# Designing a minibinder for an archaeal PadR domain

The target is an archaeal transcription regulator PadR N-terminal domain-containing protein.

Target sequence: MKTEESFLTNLTKLYVLVALHKSPKYGYELMSDFLKITGKNLSAGQVYPLLNSMRKNGLVDVSAAYEGYRERKVYSLTDEGRKLRETVLGQLRDLLDYGGVCLE

Starting binder: DKLTYDSMINILKFLALFFKGKEAKKIEKMIKELEEIIKAGAKSKKIRRKLRKLIRETRKELRASKDNKKARMFFAAMLGVLLIFEEENQ

All structures and effects on binding described here come from computer prediction, and none has been measured.

## Helix 1 and its surroundings

Q: What does p.Ser7Ala do in the binder's first helix?

A: Predicted affinity rises, and this mutant becomes the incumbent, the design that receives the next edits. Ser7 only grazes target Gln91, whereas Ala7 packs on target Leu8. Binder Thr4 and Asn10 gain hydrogen bonds to target Glu5 and the Leu11 backbone, respectively, while binder Ile11 loses target Gln91. A small, nonpolar, helix-favoring residue probably seats this segment better.

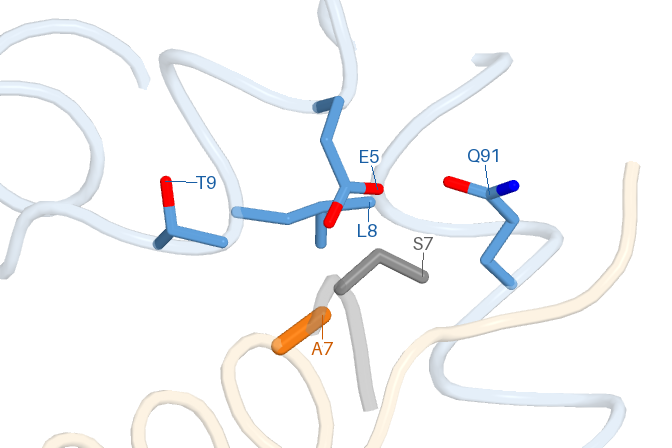
The p.Ser7Ala edit with target Glu5, Leu8, Thr9 and Gln91; close-ups show the old side chain in gray, the new one in orange and target residues in blue. Here and below, any dashes link polar atoms that lie close in one sampled model; the text follows the consensus of the predictions, so the two can differ.

Q: How does p.Asp1Asn + p.Leu17Arg + p.Leu79Lys + p.Val81Ile fare?

A: Predicted affinity falls sharply, and no reliable complex emerges. In the incumbent, Asp1 hydrogen-bonds through its backbone to target Gln91, Leu17 packs on target Leu11 and Thr38, Leu79 on target Gly99, and Val81 on target Leu95. Charging two packing positions could be costly, but no single edit can be blamed.

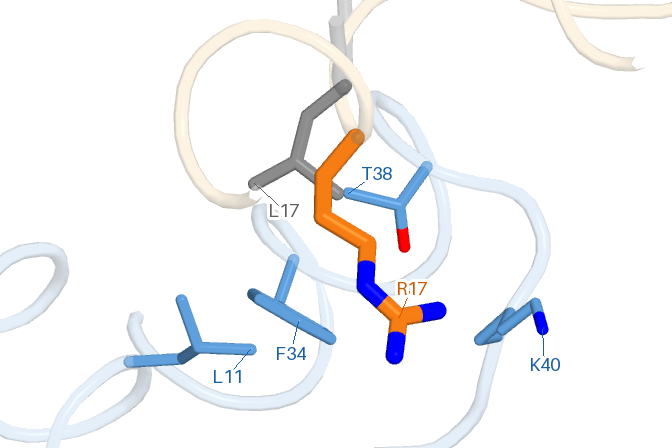
The p.Leu17Arg edit with target Leu11, Phe34, Thr38 and Lys40.

## Helix 4 and the target's C-terminal region

Q: What follows from p.Leu3Ser + p.Phe18Asp + p.Gly80Val + p.Val81Tyr?

A: The predicted effect is strongly negative, leaving the binder's placement uncertain. Binder Leu3, Phe18 and Val81 normally rest on target Gln91, Ile37 and Leu95, respectively, and Gly80 lies near target Leu95, Tyr98 and Gly99. Lost hydrophobic contact and added bulk in helix 4 may both contribute.

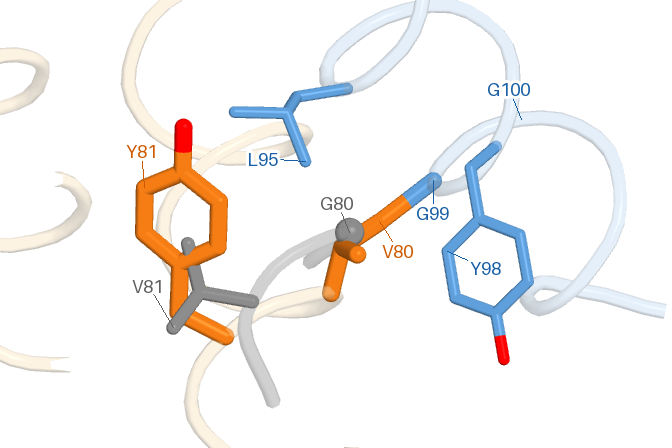
The p.Gly80Val + p.Val81Tyr edits with target Leu95, Tyr98, Gly99 and Gly100.

Q: What about p.Ala76Ser, also in helix 4?

A: Predicted affinity is lower. Both residues only brush target Leu95, Leu96 and Gly99, although binder Ala7 loses its packing on target Leu8. The local contacts offer no clear explanation.

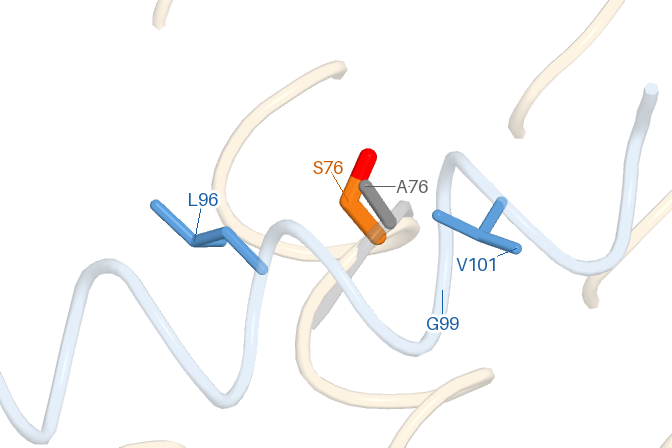
The p.Ala76Ser edit with target Leu96, Gly99 and Val101.

Q: What happens with p.Gly80Met?

A: It is expected to reduce affinity greatly, and the complex cannot be modelled with confidence. Glycine has no side chain, which probably lets helix 4 approach target Leu95, Tyr98 and Gly99. Methionine may not fit, and the earlier mutant containing Val80 is consistent with that reading.

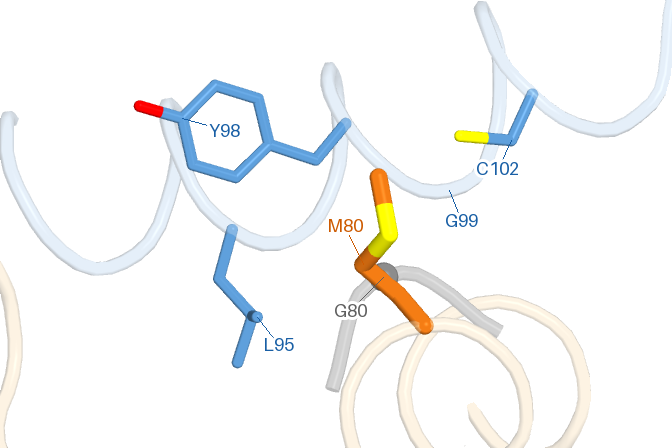
The p.Gly80Met edit with target Leu95, Tyr98, Gly99 and Cys102.

## Helix 1 and the N-terminal loop

Q: How does the interface respond to p.Asn10Tyr?

A: Predicted affinity falls. Binder Asn10 hydrogen-bonds to the backbone of target Leu8 and Leu11 and packs on target Leu8, Thr9 and Asn10. Tyrosine instead bonds to the backbone of target Asn10 and packs on that residue, Leu11 and Leu14. Binder Ile11 and Lys13 gain contacts, but binder Ala7 and Ile11 leave target Leu8, and the bond from binder Thr4 to target Glu5 disappears. The short amide seems to hold an arrangement that the ring disturbs.

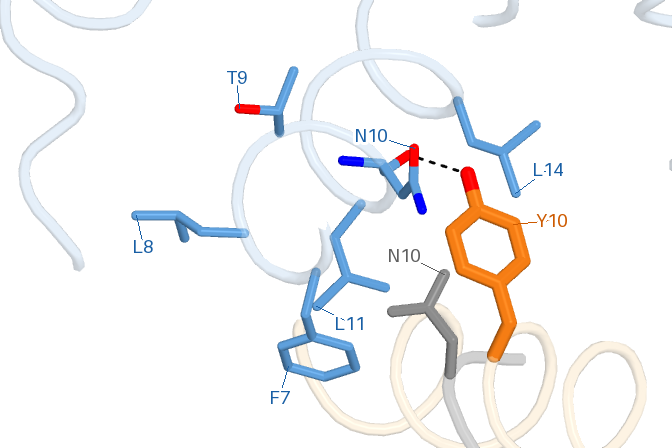
The p.Asn10Tyr edit with target Phe7, Leu8, Thr9, Asn10, Leu11 and Leu14.

Q: One turn further along, what does p.Phe14Met do?

A: Predicted affinity is much lower. Phe14 covers target Leu11, Leu14, Tyr15 and Val18, while methionine keeps only the leucines. Binder Met73 also loses target Leu96. This patch appears to need the breadth of a ring as well as hydrophobicity.

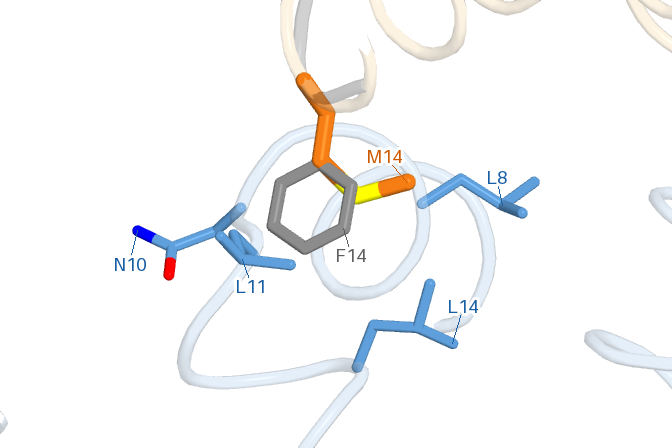
The p.Phe14Met edit, with the old binder laid onto the new pose, beside target Leu8, Asn10, Leu11 and Leu14.

Q: What is the result of p.Ala7Lys + p.Leu15Arg + p.Leu17Phe + p.Glu87Asp?

A: Predicted affinity drops steeply, with no dependable binding pose. In the incumbent, Ala7 packs on target Leu8, Leu17 on target Leu11 and Thr38, and Glu87 hydrogen-bonds to target Tyr98, while Leu15 has no stable contact. Crowding in helix 1 or the shorter reach of Asp87 might matter, but their effects cannot be separated.

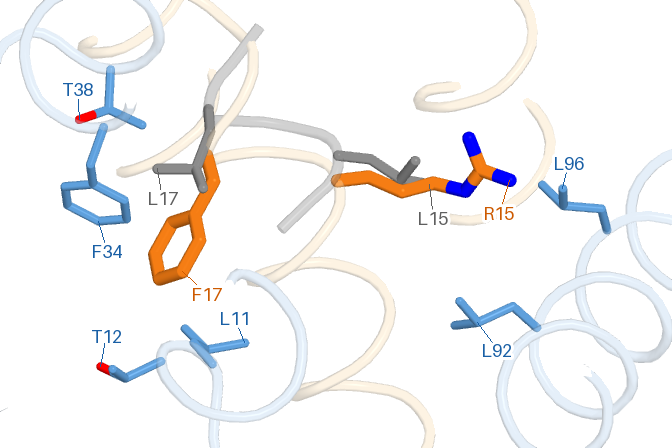
The p.Leu15Arg + p.Leu17Phe edits with target Leu11, Thr12, Phe34, Thr38, Leu92 and Leu96.

Q: In the N-terminal loop, how does p.Thr4Val fare?

A: The predicted effect is large and negative. Thr4 packs on and hydrogen-bonds to target Glu5, whereas valine makes no lasting contact. Binder Leu3 loses target Gln91, binder Ile11 trades target Leu8 for Gln91, and binder Ala76 gains target Leu96. Since valine resembles threonine in shape, the hydroxyl is probably what secures the loop.

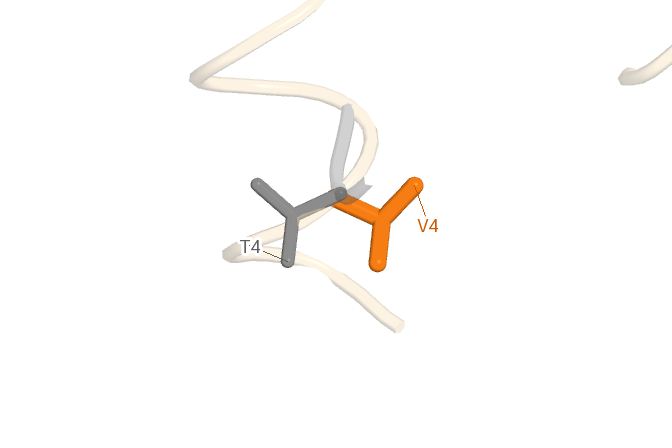
The p.Thr4Val edit, with the old binder laid onto the new pose and no target residue near enough to draw.

Q: What comes of p.Leu15Met in helix 1?

A: It is expected to reduce affinity. Leu15 has no consistent partner on the target, and methionine merely skims target Leu92, while binder Ile11 loses target Leu95. Leucine may help indirectly by positioning its neighbors.

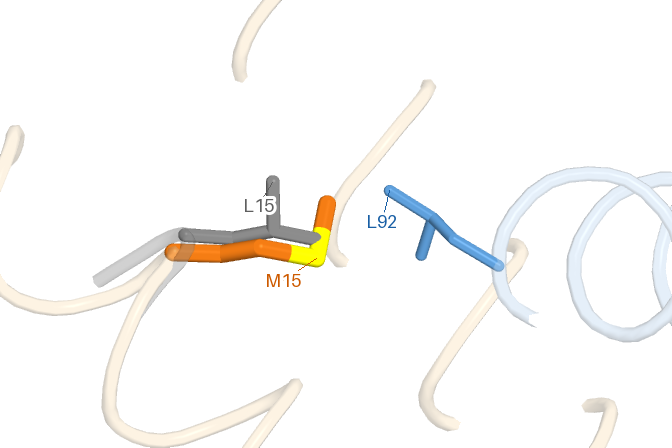
The p.Leu15Met edit with target Leu92.

Q: And p.Leu3His + p.Lys13Val + p.Lys20Met + p.Ala77Trp?

A: Predicted affinity is far lower, and the pose is unresolved. Beforehand, Leu3 packs on target Gln91 and Ala77 on target Leu95, while Lys13 lightly touches target Leu11, and Lys20 target Lys36 and Ile37. Tryptophan could overfill alanine's space, though the other edits may share responsibility.

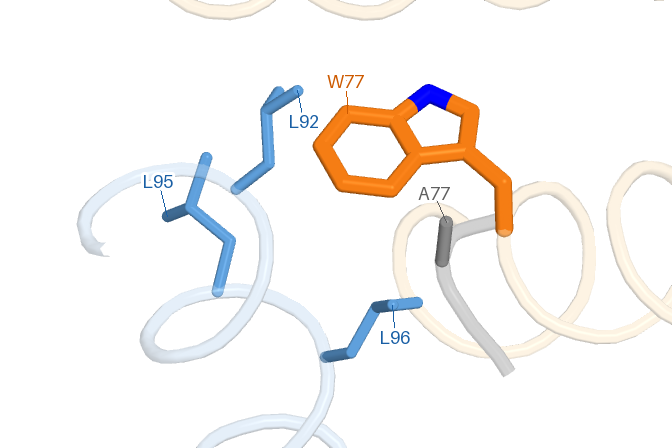
The p.Ala77Trp edit with target Leu92, Leu95 and Leu96.

Q: What does p.Phe14Tyr do?

A: Predicted affinity falls, though less than with methionine. Tyrosine retains target Leu11, Leu14 and Tyr15 but loses Val18. The ring seems to preserve most of the fit, while its hydroxyl may suit the nonpolar patch poorly.

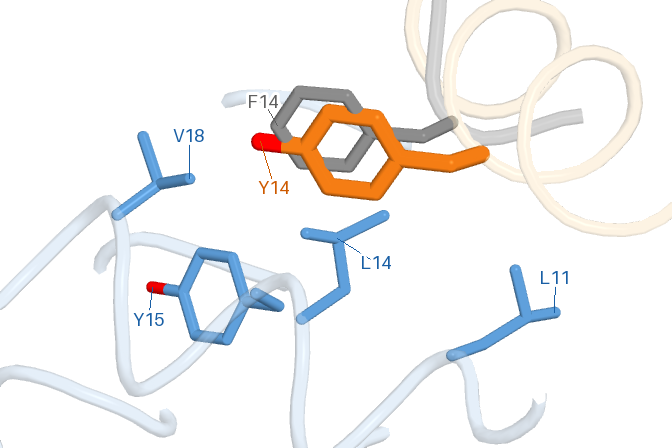
The p.Phe14Tyr edit with target Leu11, Leu14, Tyr15 and Val18.

Q: Near the start of helix 1, what does p.Asp6Thr do?

A: Predicted affinity is higher, making this mutant the incumbent, with Ala7 retained. Asp6 makes only glancing contact with target Leu8 and Thr9, whereas Thr6 packs on Thr9. An uncharged side chain bearing a methyl group plausibly settles there more easily than a carboxylate.

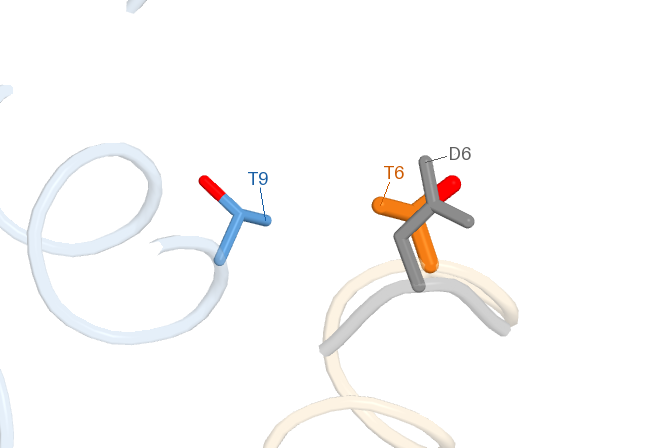
The p.Asp6Thr edit with target Thr9.

## Helix 4 and positions outside the interface

Q: What is the effect of p.Met73Leu in helix 4?

A: The predicted effect is negative. Leucine keeps methionine's packing on target Leu96 and adds target Leu103, while binder Leu62 gains target Val101. These additions do not explain the decline, and they show that more contact need not improve a prediction.

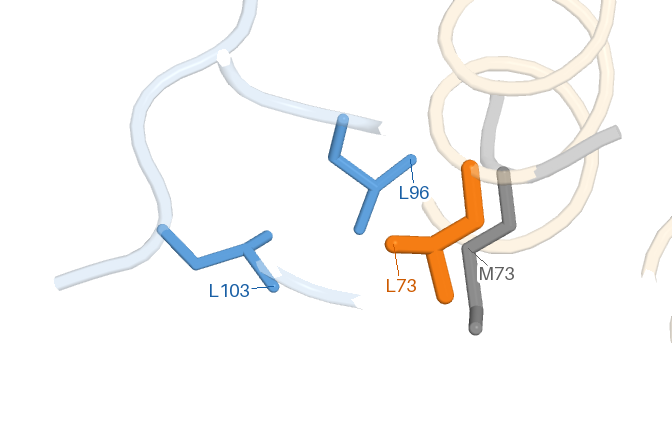
The p.Met73Leu edit with target Leu96 and Leu103.

Q: How does p.Phe19His + p.Ile27Lys + p.Arg59Glu + p.Ala76Ser fare?

A: The combination is expected to enhance affinity, and all four edits join the incumbent. Binder positions 19, 27 and 59 make no persistent target contact before or after, and Ser76 packs on target Leu96 just as Ala76 does in the preceding incumbent. The contacts leave the gain unexplained, and no edit can take individual credit. On its own in an earlier background, p.Ala76Ser lowers predicted affinity, so context may matter.

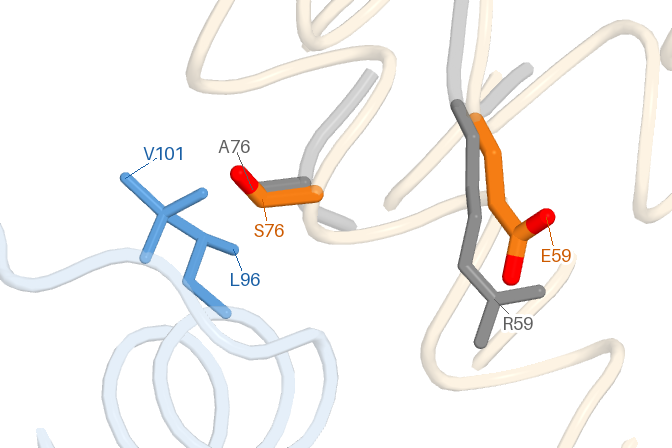
The p.Arg59Glu + p.Ala76Ser edits with target Leu96 and Val101.

## The middle of helix 1

Q: What happens when p.Asn10Gln lengthens the amide side chain?

A: Predicted affinity plunges, and no trustworthy pose remains. Glutamine offers the same chemistry, but its extra methylene may misplace the group that bonds to the backbone of target Leu8 and Leu11. Together with the tyrosine result, this suggests a site tuned to asparagine's geometry.

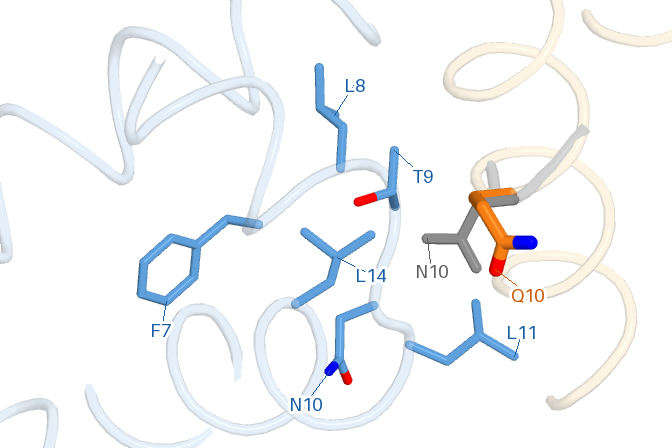
The p.Asn10Gln edit with target Phe7, Leu8, Thr9, Asn10, Leu11 and Leu14.

Q: What about p.Lys13Asn?

A: Predicted affinity is essentially unchanged, and the incumbent keeps Lys13. Either residue makes only marginal contact with target Leu11, so lysine's length and charge appear to contribute little.

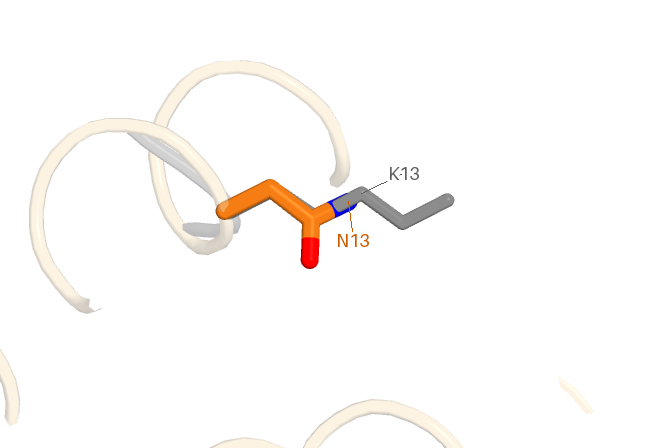
The p.Lys13Asn edit, with no target residue near enough to draw.

Q: What does p.Phe14Met do in the current incumbent?

A: Predicted affinity again falls greatly. Phe14 now reaches target Leu92 as well as Leu11, Leu14, Tyr15 and Val18, but methionine holds only Leu11 and Leu14. The preference for the ring thus appears in both backgrounds.

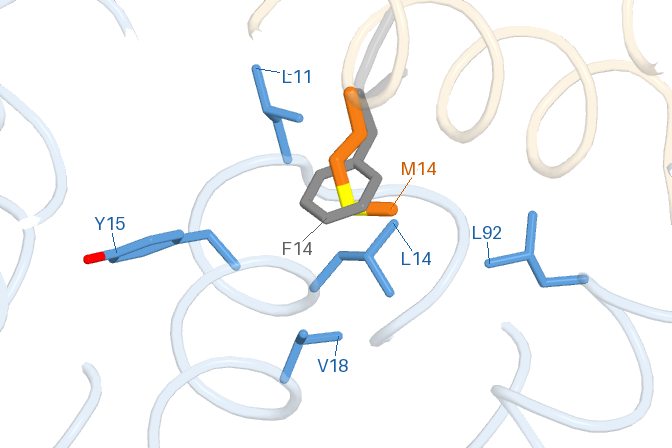
The p.Phe14Met edit with target Leu11, Leu14, Tyr15, Val18 and Leu92.

## The interface as a whole

The best design carries p.Asp6Thr + p.Ser7Ala + p.Phe19His + p.Ile27Lys + p.Arg59Glu + p.Ala76Ser. Its interface is modelled with confidence, and its predicted affinity is much higher than the starting binder's.

Final binder: DKLTYTAMINILKFLALFHKGKEAKKKEKMIKELEEIIKAGAKSKKIRRKLRKLIRETEKELRASKDNKKARMFFSAMLGVLLIFEEENQ

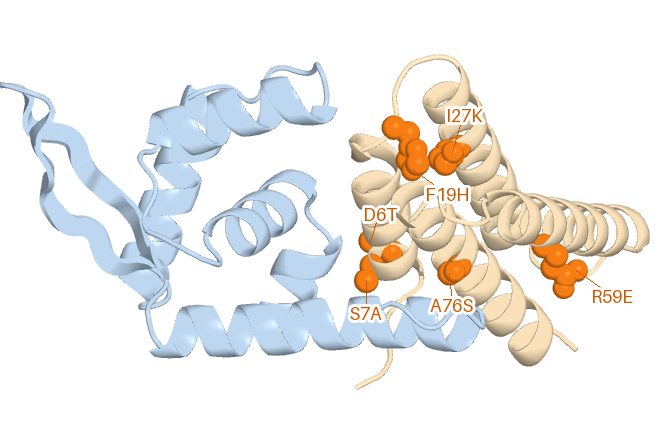
The final complex, with the target in pale blue, the binder in pale orange and side chains that differ from the start as orange spheres.

The predictions favor a hydrophobic core held in place by precise polar contacts. Binder position 14 prefers phenylalanine, spread across target Leu11, Leu14, Tyr15, Val18 and Leu92. Position 10 prefers asparagine, bonded to the target backbone at Leu8 and Leu11, and position 4 prefers threonine, bonded to target Glu5. Compact, uncharged Thr6 and Ala7 suit target Thr9 and Leu8.

Nonpolar binder residues complete the modelled interface, although most are not tested alone. Leu3, Met8, Ile11, Ala77 and Val81 gather around target Leu95, while Leu17 and Phe18 meet target Phe34 and Ile37, respectively. In helix 4, Met73 is favored against target Leu96, Leu79 and Ile84 rest on target Gly99 and Tyr98, and position 80 appears to need glycine's small size.

On the binder, the predictions argue against bulk at 80, a longer or aromatic residue at 10, losing the hydroxyl at 4, and replacing the ring at 14 or adding a hydroxyl to it. Even the mild swaps p.Leu15Met and p.Met73Leu are disfavored, whereas position 13 accepts asparagine with little predicted change.